Binding the Exposed Sheet of a DUF3862 Protein

A face made largely of beta strands poses a mixed chemical problem. Backbone groups along its edge can accept a partner strand, while its surface interleaves nonpolar side chains with small hydroxyl groups that are costly to bury unpaired. The target here, a DUF3862 domain-containing protein from Cohnella nanjingensis, presents such a face to a 92-residue minibinder. Every structure and every judgment of binding below is a computed prediction rather than a measurement.

Target sequence: MVLLTACGSSKGEDAKPSASASVQASQPAGDKDGVTITKEEYGKIESGMTYKEIIEIVGGEGDVLSEAGKKGDKNYASVVMYKGKGGVGASASFVFLNDELQTKSQLGLE

Starting binder: DDIKEFFKLAEKFEKLYEEIEKNGVSFKDLKKLKDILQEMVDVFNRYTGKDLKYEFEFDFSDLKDPKSQLLILLQIEFDKVKMIFQFFFKNN

Folding the sequences together gives this model.
């Protein structure tokens, strides 16, 4: 029988996003923009948290979409977005001031 | 006529955004933008039968600057809601 979910033996199936998500070469969720946030993780994130703490919860960095001021200054502000688990366009966004979370929002997370 | 309503709301968002850029950002205006965006999500859900969730947790009463960053966040979320609607409309 054709083993459609068989990993290791057949390379052709790597071109399609199948059930073998753990075999993707881009599994460095801790260091890359490809990390996704879940609704559960979003719920753990609270005002006053640092970006580092959020990275630990989500498993990696998000995309810095905007920043103002100089890093390290108390007036430094940024917007960080994560792609999310969910339907098309699922995401969460976080606004920081002086490396403290001020605002969180989510769209379409599951 | 949800399609018409959705794009009318999108136009309303865009006009308010332009006014804010010219006149300066206030928390009152940010709340108006957020409310328009929530209405757009509600129309999307009515039109599609989906349950797209949108949550924006912000204390509009005492945040000290970063109003410019909140404006940028709302613009980003607006663009995503528009894109989701157009994707669904195009494919359904």
């Amino acid at each position: 029988m054709v083993l459609l979910t068989a990993c290791g033996s057949s390379k052709g199936e790597d071109a399609k996003p199948s059930a073998s998500a753990s075999v993707q070469a881009s599994q460095p969720a801790g260091d890359k923009d490809g990390v996704t946030i879940t609704k559960e993780e979003y719920g753990k994130i609270e005002s006053g948290m640092t970006y580092k703490e959020i990275i630990e919860i989500v498993g990696g960095e998000g995309d810095v979409l905007s920043e103002a001021g100089k890093k390290g200054d108390k007036n430094y502000a940024s917007v960080v977005m994560y792609k999310g688990k969910g339907g098309v366009g699922a995401s969460a966004s976080f606004v920081f001031l002086n490396d403290e979370l001020q605002t969180k929002s989510q769209l379409g997370l599951e | 006529d949800d399609i018409k309503e959705f794009f009318k709301l999108a136009e309303k968002f865009e006009k308010l955004y332009e006014e804010i850029e010219k006149n300066g950002v206030s928390f009152k205006d940010l709340k108006k933008l957020k409310d328009i965006l929530q209405e757009m999500v509600d129309v999307f859900n009515r039109y599609t039968g989906k349950d797209l969730k949108y949550e924006f947790e912000f204390d509009f009463s005492d945040l000290k600057d970063p109003k410019s960053q909140l404006l940028i966040l709302l613009q980003i979320e607006f663009d995503k809601v528009k894109m989701i609607f157009q994707f669904f409309f195009k494919n359904n």

In the starting model, the binder's strand around residues 54 to 56 and its flanking loops pair with the backbone of target K104, Q106 and G108. The binder's third helix lies across the sheet, reaching from target S66 to target V88. Each round mutates the best design so far, and residues belong to the binder unless marked as the target's.

Round 1 makes F58L+P66L+K80V. F58 grazes target T103, P66 rests on target Q102, and K80 lies against target M81 and S91. Relative to the starting design, the variant is predicted to be a far poorer binder and is dropped. No reliable complex emerges. Losing proline's rigidity or lysine's reach could each matter, but their effects cannot be separated.

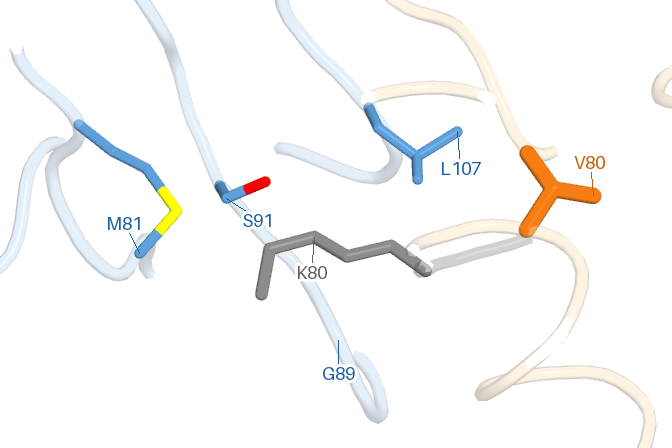
K80V overlaid on the earlier pose near target M81, G89, S91 and L107, with the old side chain gray, the new one orange and target residues blue. Dashes in these pictures mark polar contacts in a single prediction; a bond that most other predictions lack is treated as absent in the text.

Round 2 makes L70K, at a third-helix leucine that contacts target T103. This variant is predicted to bind less tightly than the starting design, which is retained. Again the binder cannot be placed with confidence. Lysine probably brings a charge into a spot suited to nonpolar packing.

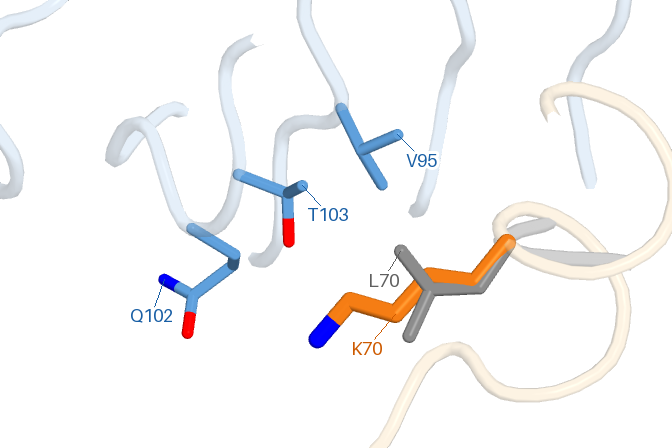
L70K overlaid on the earlier pose near target V95, Q102 and T103.

Round 3 makes I72T+I76Y+F87M, all in the third helix. I72 touches target S66, I76 touches target L65, and F87 touches target V88. The combination is predicted to benefit binding and becomes the best design so far. Y76 spans target L65 and M81, T72 only brushes target S66, M87 keeps the contact with target V88, and L73 gains target V79. A broad ring covering neighboring nonpolar side chains is a plausible explanation, though no mutation can be credited individually.

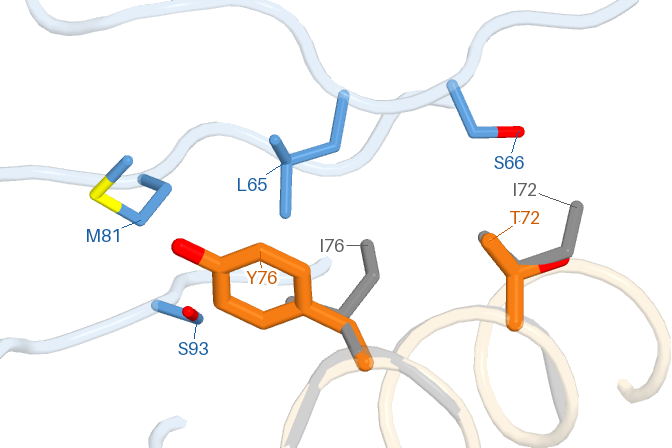
I76Y and I72T with target L65, S66, M81 and S93.

Round 4 makes Y54F+D62N+D79L. Y54, on the binder's strand, leans on target L107, whereas neither aspartate has a steady partner. Predicted binding is impaired, and the round 3 design stays. F54 still meets target L107, N62 grazes target Q102, and L79 remains out of contact, while L73 loses target V79. These small changes do not identify the cause.

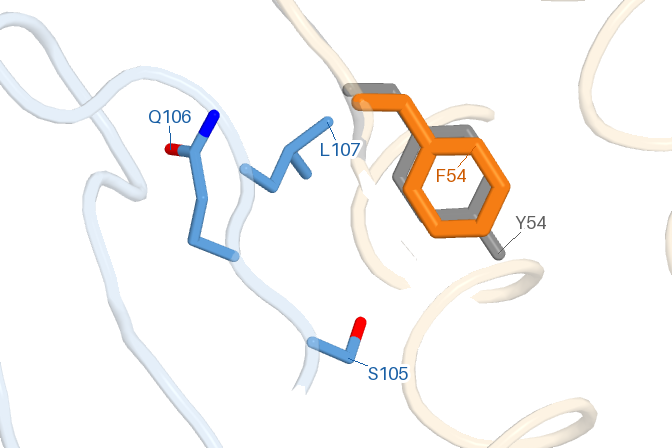
Y54F with target S105, Q106 and L107.

Round 5 makes E77F, replacing a third-helix glutamate that hydrogen bonds to target S105. The computed verdict is detrimental, so E77 stays. The ring makes broad contact with target A92, S93 and S105 through L107, and L73 shifts from target V79 toward S105. However, phenylalanine cannot replace the glutamate's hydrogen bond, and K80 also loses one to target S91. The added packing apparently fails to repay the cost of covering serines without polar partners.

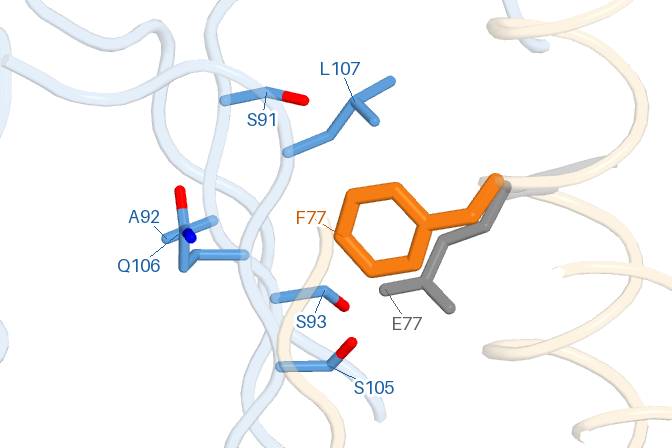
E77F with target S91, A92, S93, S105, Q106 and L107, the old binder overlaid on the new pose.

Round 6 makes I84A, late in the third helix, where isoleucine lies against target G89. The mutation yields a roughly equivalent binder in the prediction and is not adopted. Alanine makes only glancing contact with target V88, suggesting that the larger side chain contributes little at this margin.

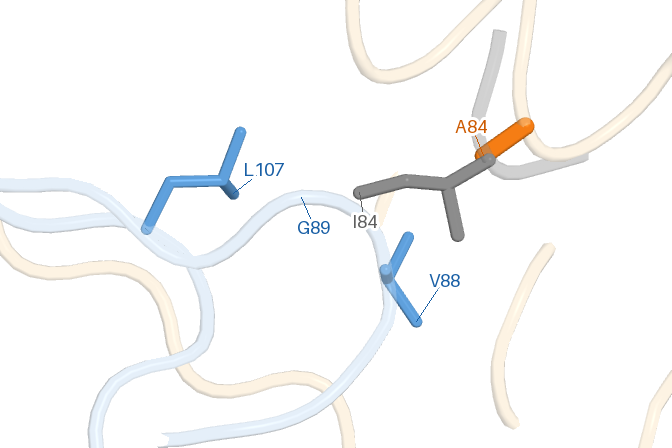
I84A with target V88, G89 and L107.

Round 7 makes Y54M, returning to the tyrosine beside target L107. Taken alone, this variant is expected to bind far less tightly than the best design so far, and it is discarded. Methionine still reaches target L107, but F56 loses target T103 and L73 loses target V79. Tyrosine may brace the strand in a way that a flexible chain cannot. Because the phenylalanine variant also fell short, albeit with other mutations, a ring alone may not suffice.

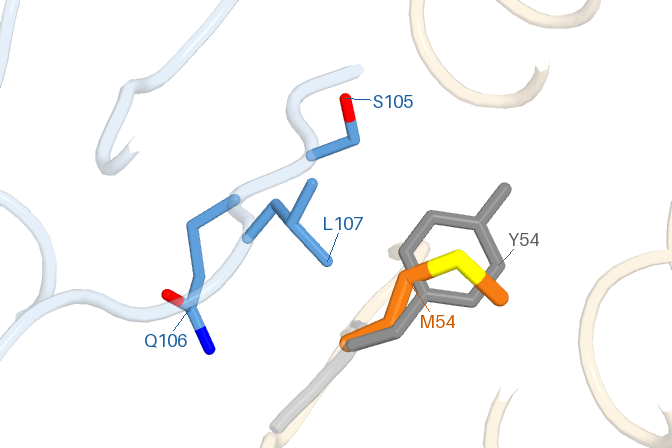
Y54M with target S105, Q106 and L107.

Round 8 makes A10S+D65K+Q86L. A10 in the first helix and Q86 in the third have no lasting target contact, and the loop residue D65 skims target Q102. Together the mutations are predicted to help binding, giving a new best design so far. K65 lies along target Q102 and hydrogen bonds to its backbone, as lysine's long stem and donor tip allow. S10 and L86 stay clear of the target, so K65 is the likeliest contributor, although indirect effects remain possible.

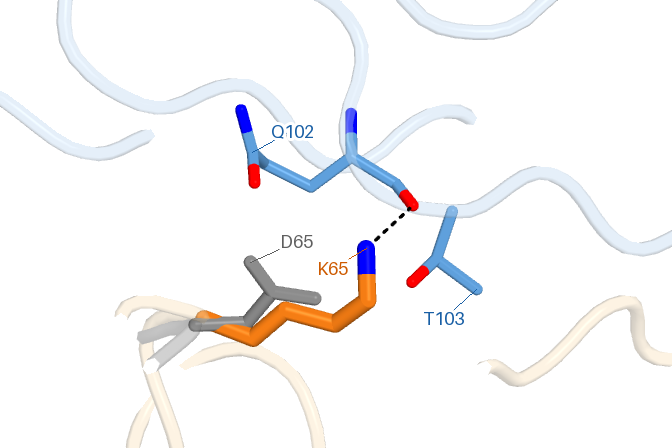
D65K with target Q102 and T103.

Round 9 makes E55N+K65Y+K80P. E55 forms a salt bridge with target K39 and pairs with the backbone of target Q106, while K65 holds target Q102. In the current model, K80 hydrogen bonds to target S91 and the backbone of target G89, and contacts target L107. Modelled binding is severely impaired, and the round 8 design stays. No credible pose is found. Several polar links are put at risk together, and proline probably distorts the helix.

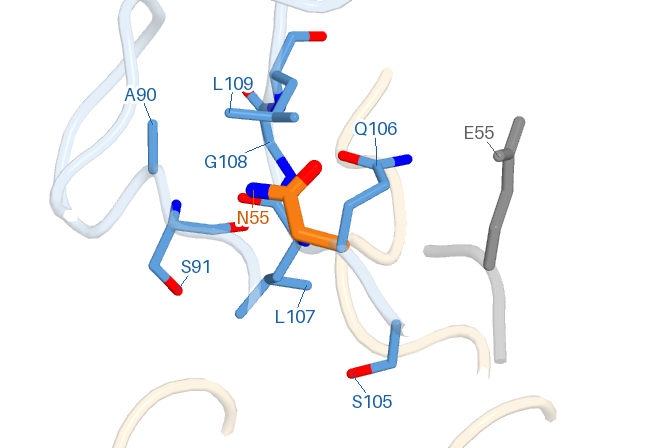
E55N overlaid on the earlier pose near target A90, S91 and S105 through L109.

Round 10 makes L52W, in the loop before the strand, where leucine touches target L107. The computation judges it harmful, and it is set aside. Tryptophan spreads over target G87 through A90, L107 and G108, and K53 gains a backbone hydrogen bond to target Q106. Yet K80 and V81 both lose target L107. The bulky ring seems to win its contacts by displacing those of the helix.

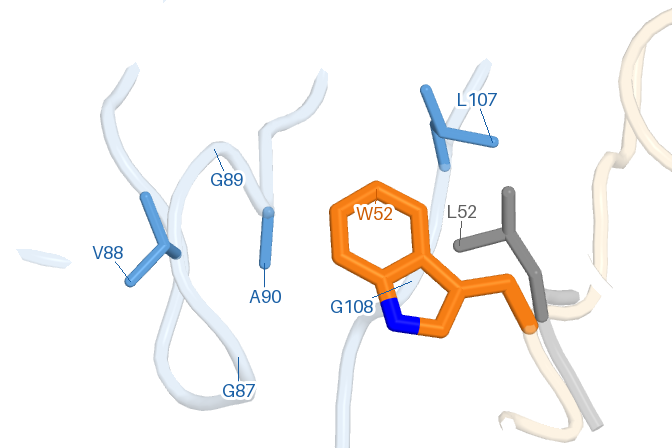
L52W with target G87, V88, G89, A90, L107 and G108.

Round 11 makes K65H, at the lysine bonded to the backbone of target Q102. This is predicted to give a poorer binder than the best design so far, so K65 remains. Histidine still touches target Q102 but lacks the hydrogen bond, and E57 loses its salt bridge with target K104. Lysine's reach and charged tip probably matter, since the shorter aspartate also missed this bond.

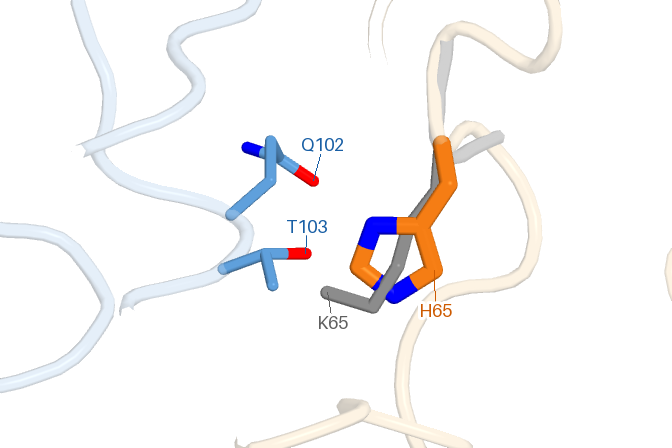
K65H with target Q102 and T103.

Round 12 makes E55I+Q69E+E77D. E55 pairs its charge with target K39, Q69 hydrogen bonds to target S66 and covers target A77 and V79, and E77 bonds to target S105. The variant is predicted to bind much less tightly and is not kept. I55 preserves backbone pairing but forfeits the salt bridge. E69 touches target A77 and V95 but loses the bond to target S66, while D77 retains its bond. New hydrogen bonds join K53 to target Q106 and E57 to target Y42, but L73 and K80 lose packing. The lost polar pairs and a charge placed against nonpolar residues may share the blame.

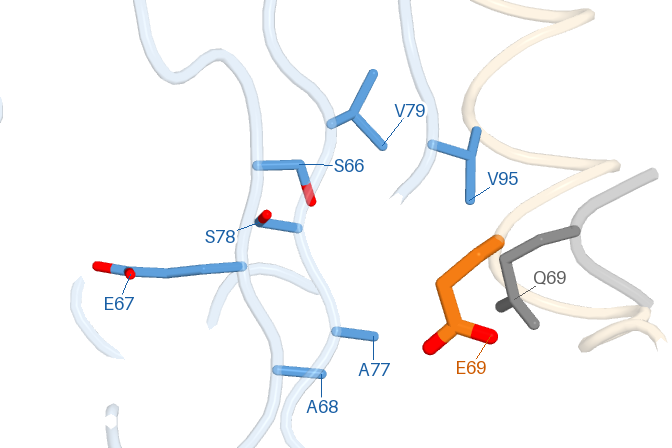
Q69E with target S66, E67, A68, A77, S78, V79 and V95.

Round 13 makes D62N alone, at a loop aspartate that now lightly touches target Q102. The mutation is predicted to be beneficial and joins the best design so far. N62 hydrogen bonds to target Q102, probably helped by an amide's ability to donate as well as accept. The same mutation appeared in round 4, where its companions may have masked a benefit or the loop, still carrying D65, may have sat differently.

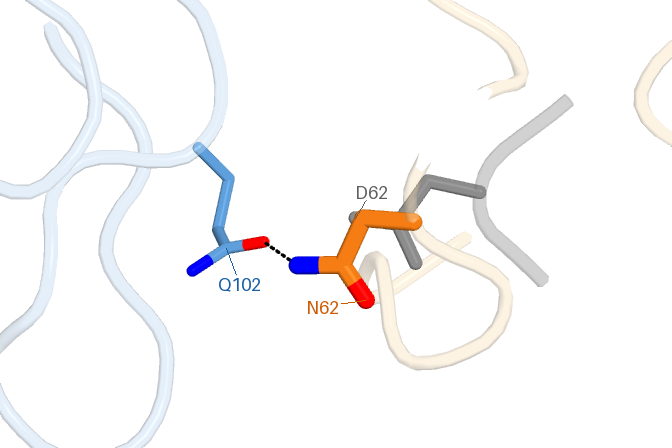
D62N with target Q102.

Round 14 makes E57D+L73S+K80N. E57 has backbone pairing and a salt bridge with target K104, L73 covers target V79 and S93, and K80 links target G89, S91 and L107. Binding is expected to suffer, so the round 13 design stays. D57 keeps the backbone pairing but loses the salt bridge. S73 bonds to target S93, leaving target V79 to T72, and N80 keeps only the bond to target S91, as I84 meets target G89. All three replacements are smaller, and lost reach is a plausible common cause.

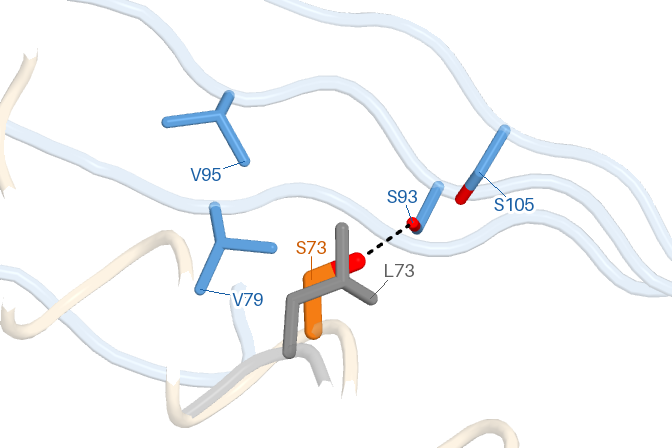
L73S with target V79, S93, V95 and S105.

Round 15 makes K80N alone, at the lysine bonded to target G89 and S91. The computed effect is detrimental, and K80 is retained. Asparagine touches target L107 but makes neither hydrogen bond, a loss apparently not offset by a new backbone bond from E55 to target S105 or by I84 meeting target G89. In neither asparagine variant does the short amide reach both partners, suggesting that lysine's length matters.

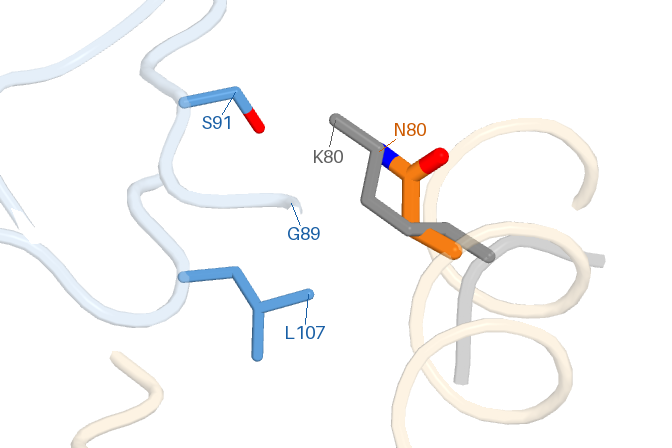
K80N with target G89, S91 and L107.

Round 16 makes L70V, where leucine now sits against target V95 and T103. The result is predicted to be a weaker binder, and L70 stays. Valine scarcely reaches target T103, P66 loses target A77 and V95, and L73 moves from target V79 to V95, although E55 gains a backbone bond to target S105. Together with L70K, this suggests that the position needs both nonpolar character and enough length to fill its space.

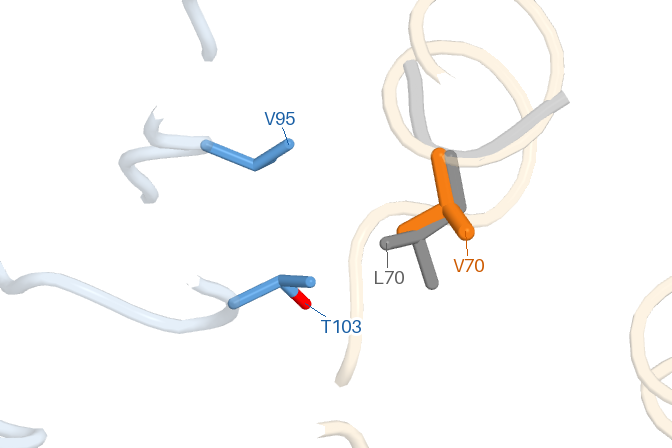
L70V with target V95 and T103.

Round 17 makes E55M+E57N+K80Y. The glutamates form salt bridges with target K39 and K104, respectively, and K80 bonds to target G89 and S91. This variant is expected to bind far less tightly than the best design so far and is dropped. Its placement on the target is too uncertain to interpret. Removing all three charges probably strips away important polar links, but no single mutation can be blamed.

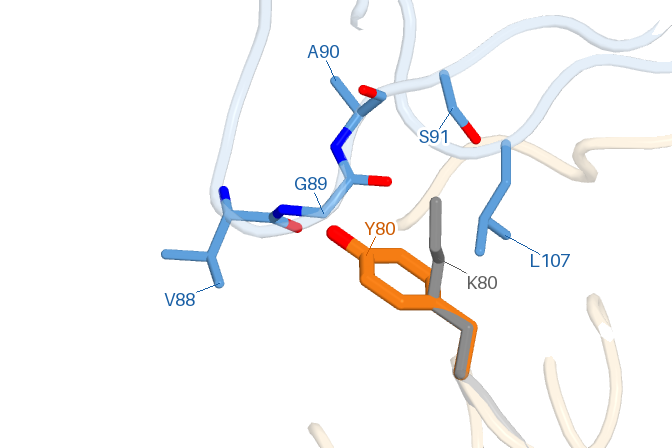
K80Y overlaid on the earlier pose near target V88, G89, A90, S91 and L107.

The best design overall is that of round 13, carrying A10S+D62N+D65K+I72T+I76Y+Q86L+F87M. It is predicted to bind far better than the starting design, with a confidently modelled interface.

Final binder: DDIKEFFKLSEKFEKLYEEIEKNGVSFKDLKKLKDILQEMVDVFNRYTGKDLKYEFEFDFSNLKKPKSQLLTLLQYEFDKVKMIFLMFFKNN

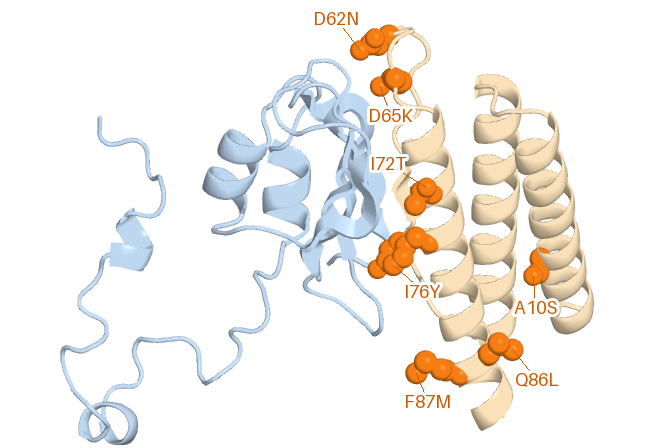
The final complex, with the target pale blue, the binder pale orange and side chains that differ from the start as orange spheres.

For this target, the predictions favor a strand paired with the target's K104 to G108 edge, with tyrosine at 54 beside target L107. Glutamates at 55 and 57 supply salt bridges to target K39 and K104, though neither was mutated alone. In the following loop, target Q102 is well served by an amide at 62 and a long lysine at 65. Along the helix, the favored pattern is leucine at 70 against target V95 and T103, glutamate at 77 for target S105, and lysine at 80 for target G89 and S91. Q69, L73 and Y76 cover the remaining sheet, with support only from combined mutations, while position 84 tolerates alanine. The predictions disfavor charge or a shorter side chain at 70, methionine at 54, shortened lysines, and large rings at 52 or 77 that add contact at the expense of existing packing or hydrogen bonds.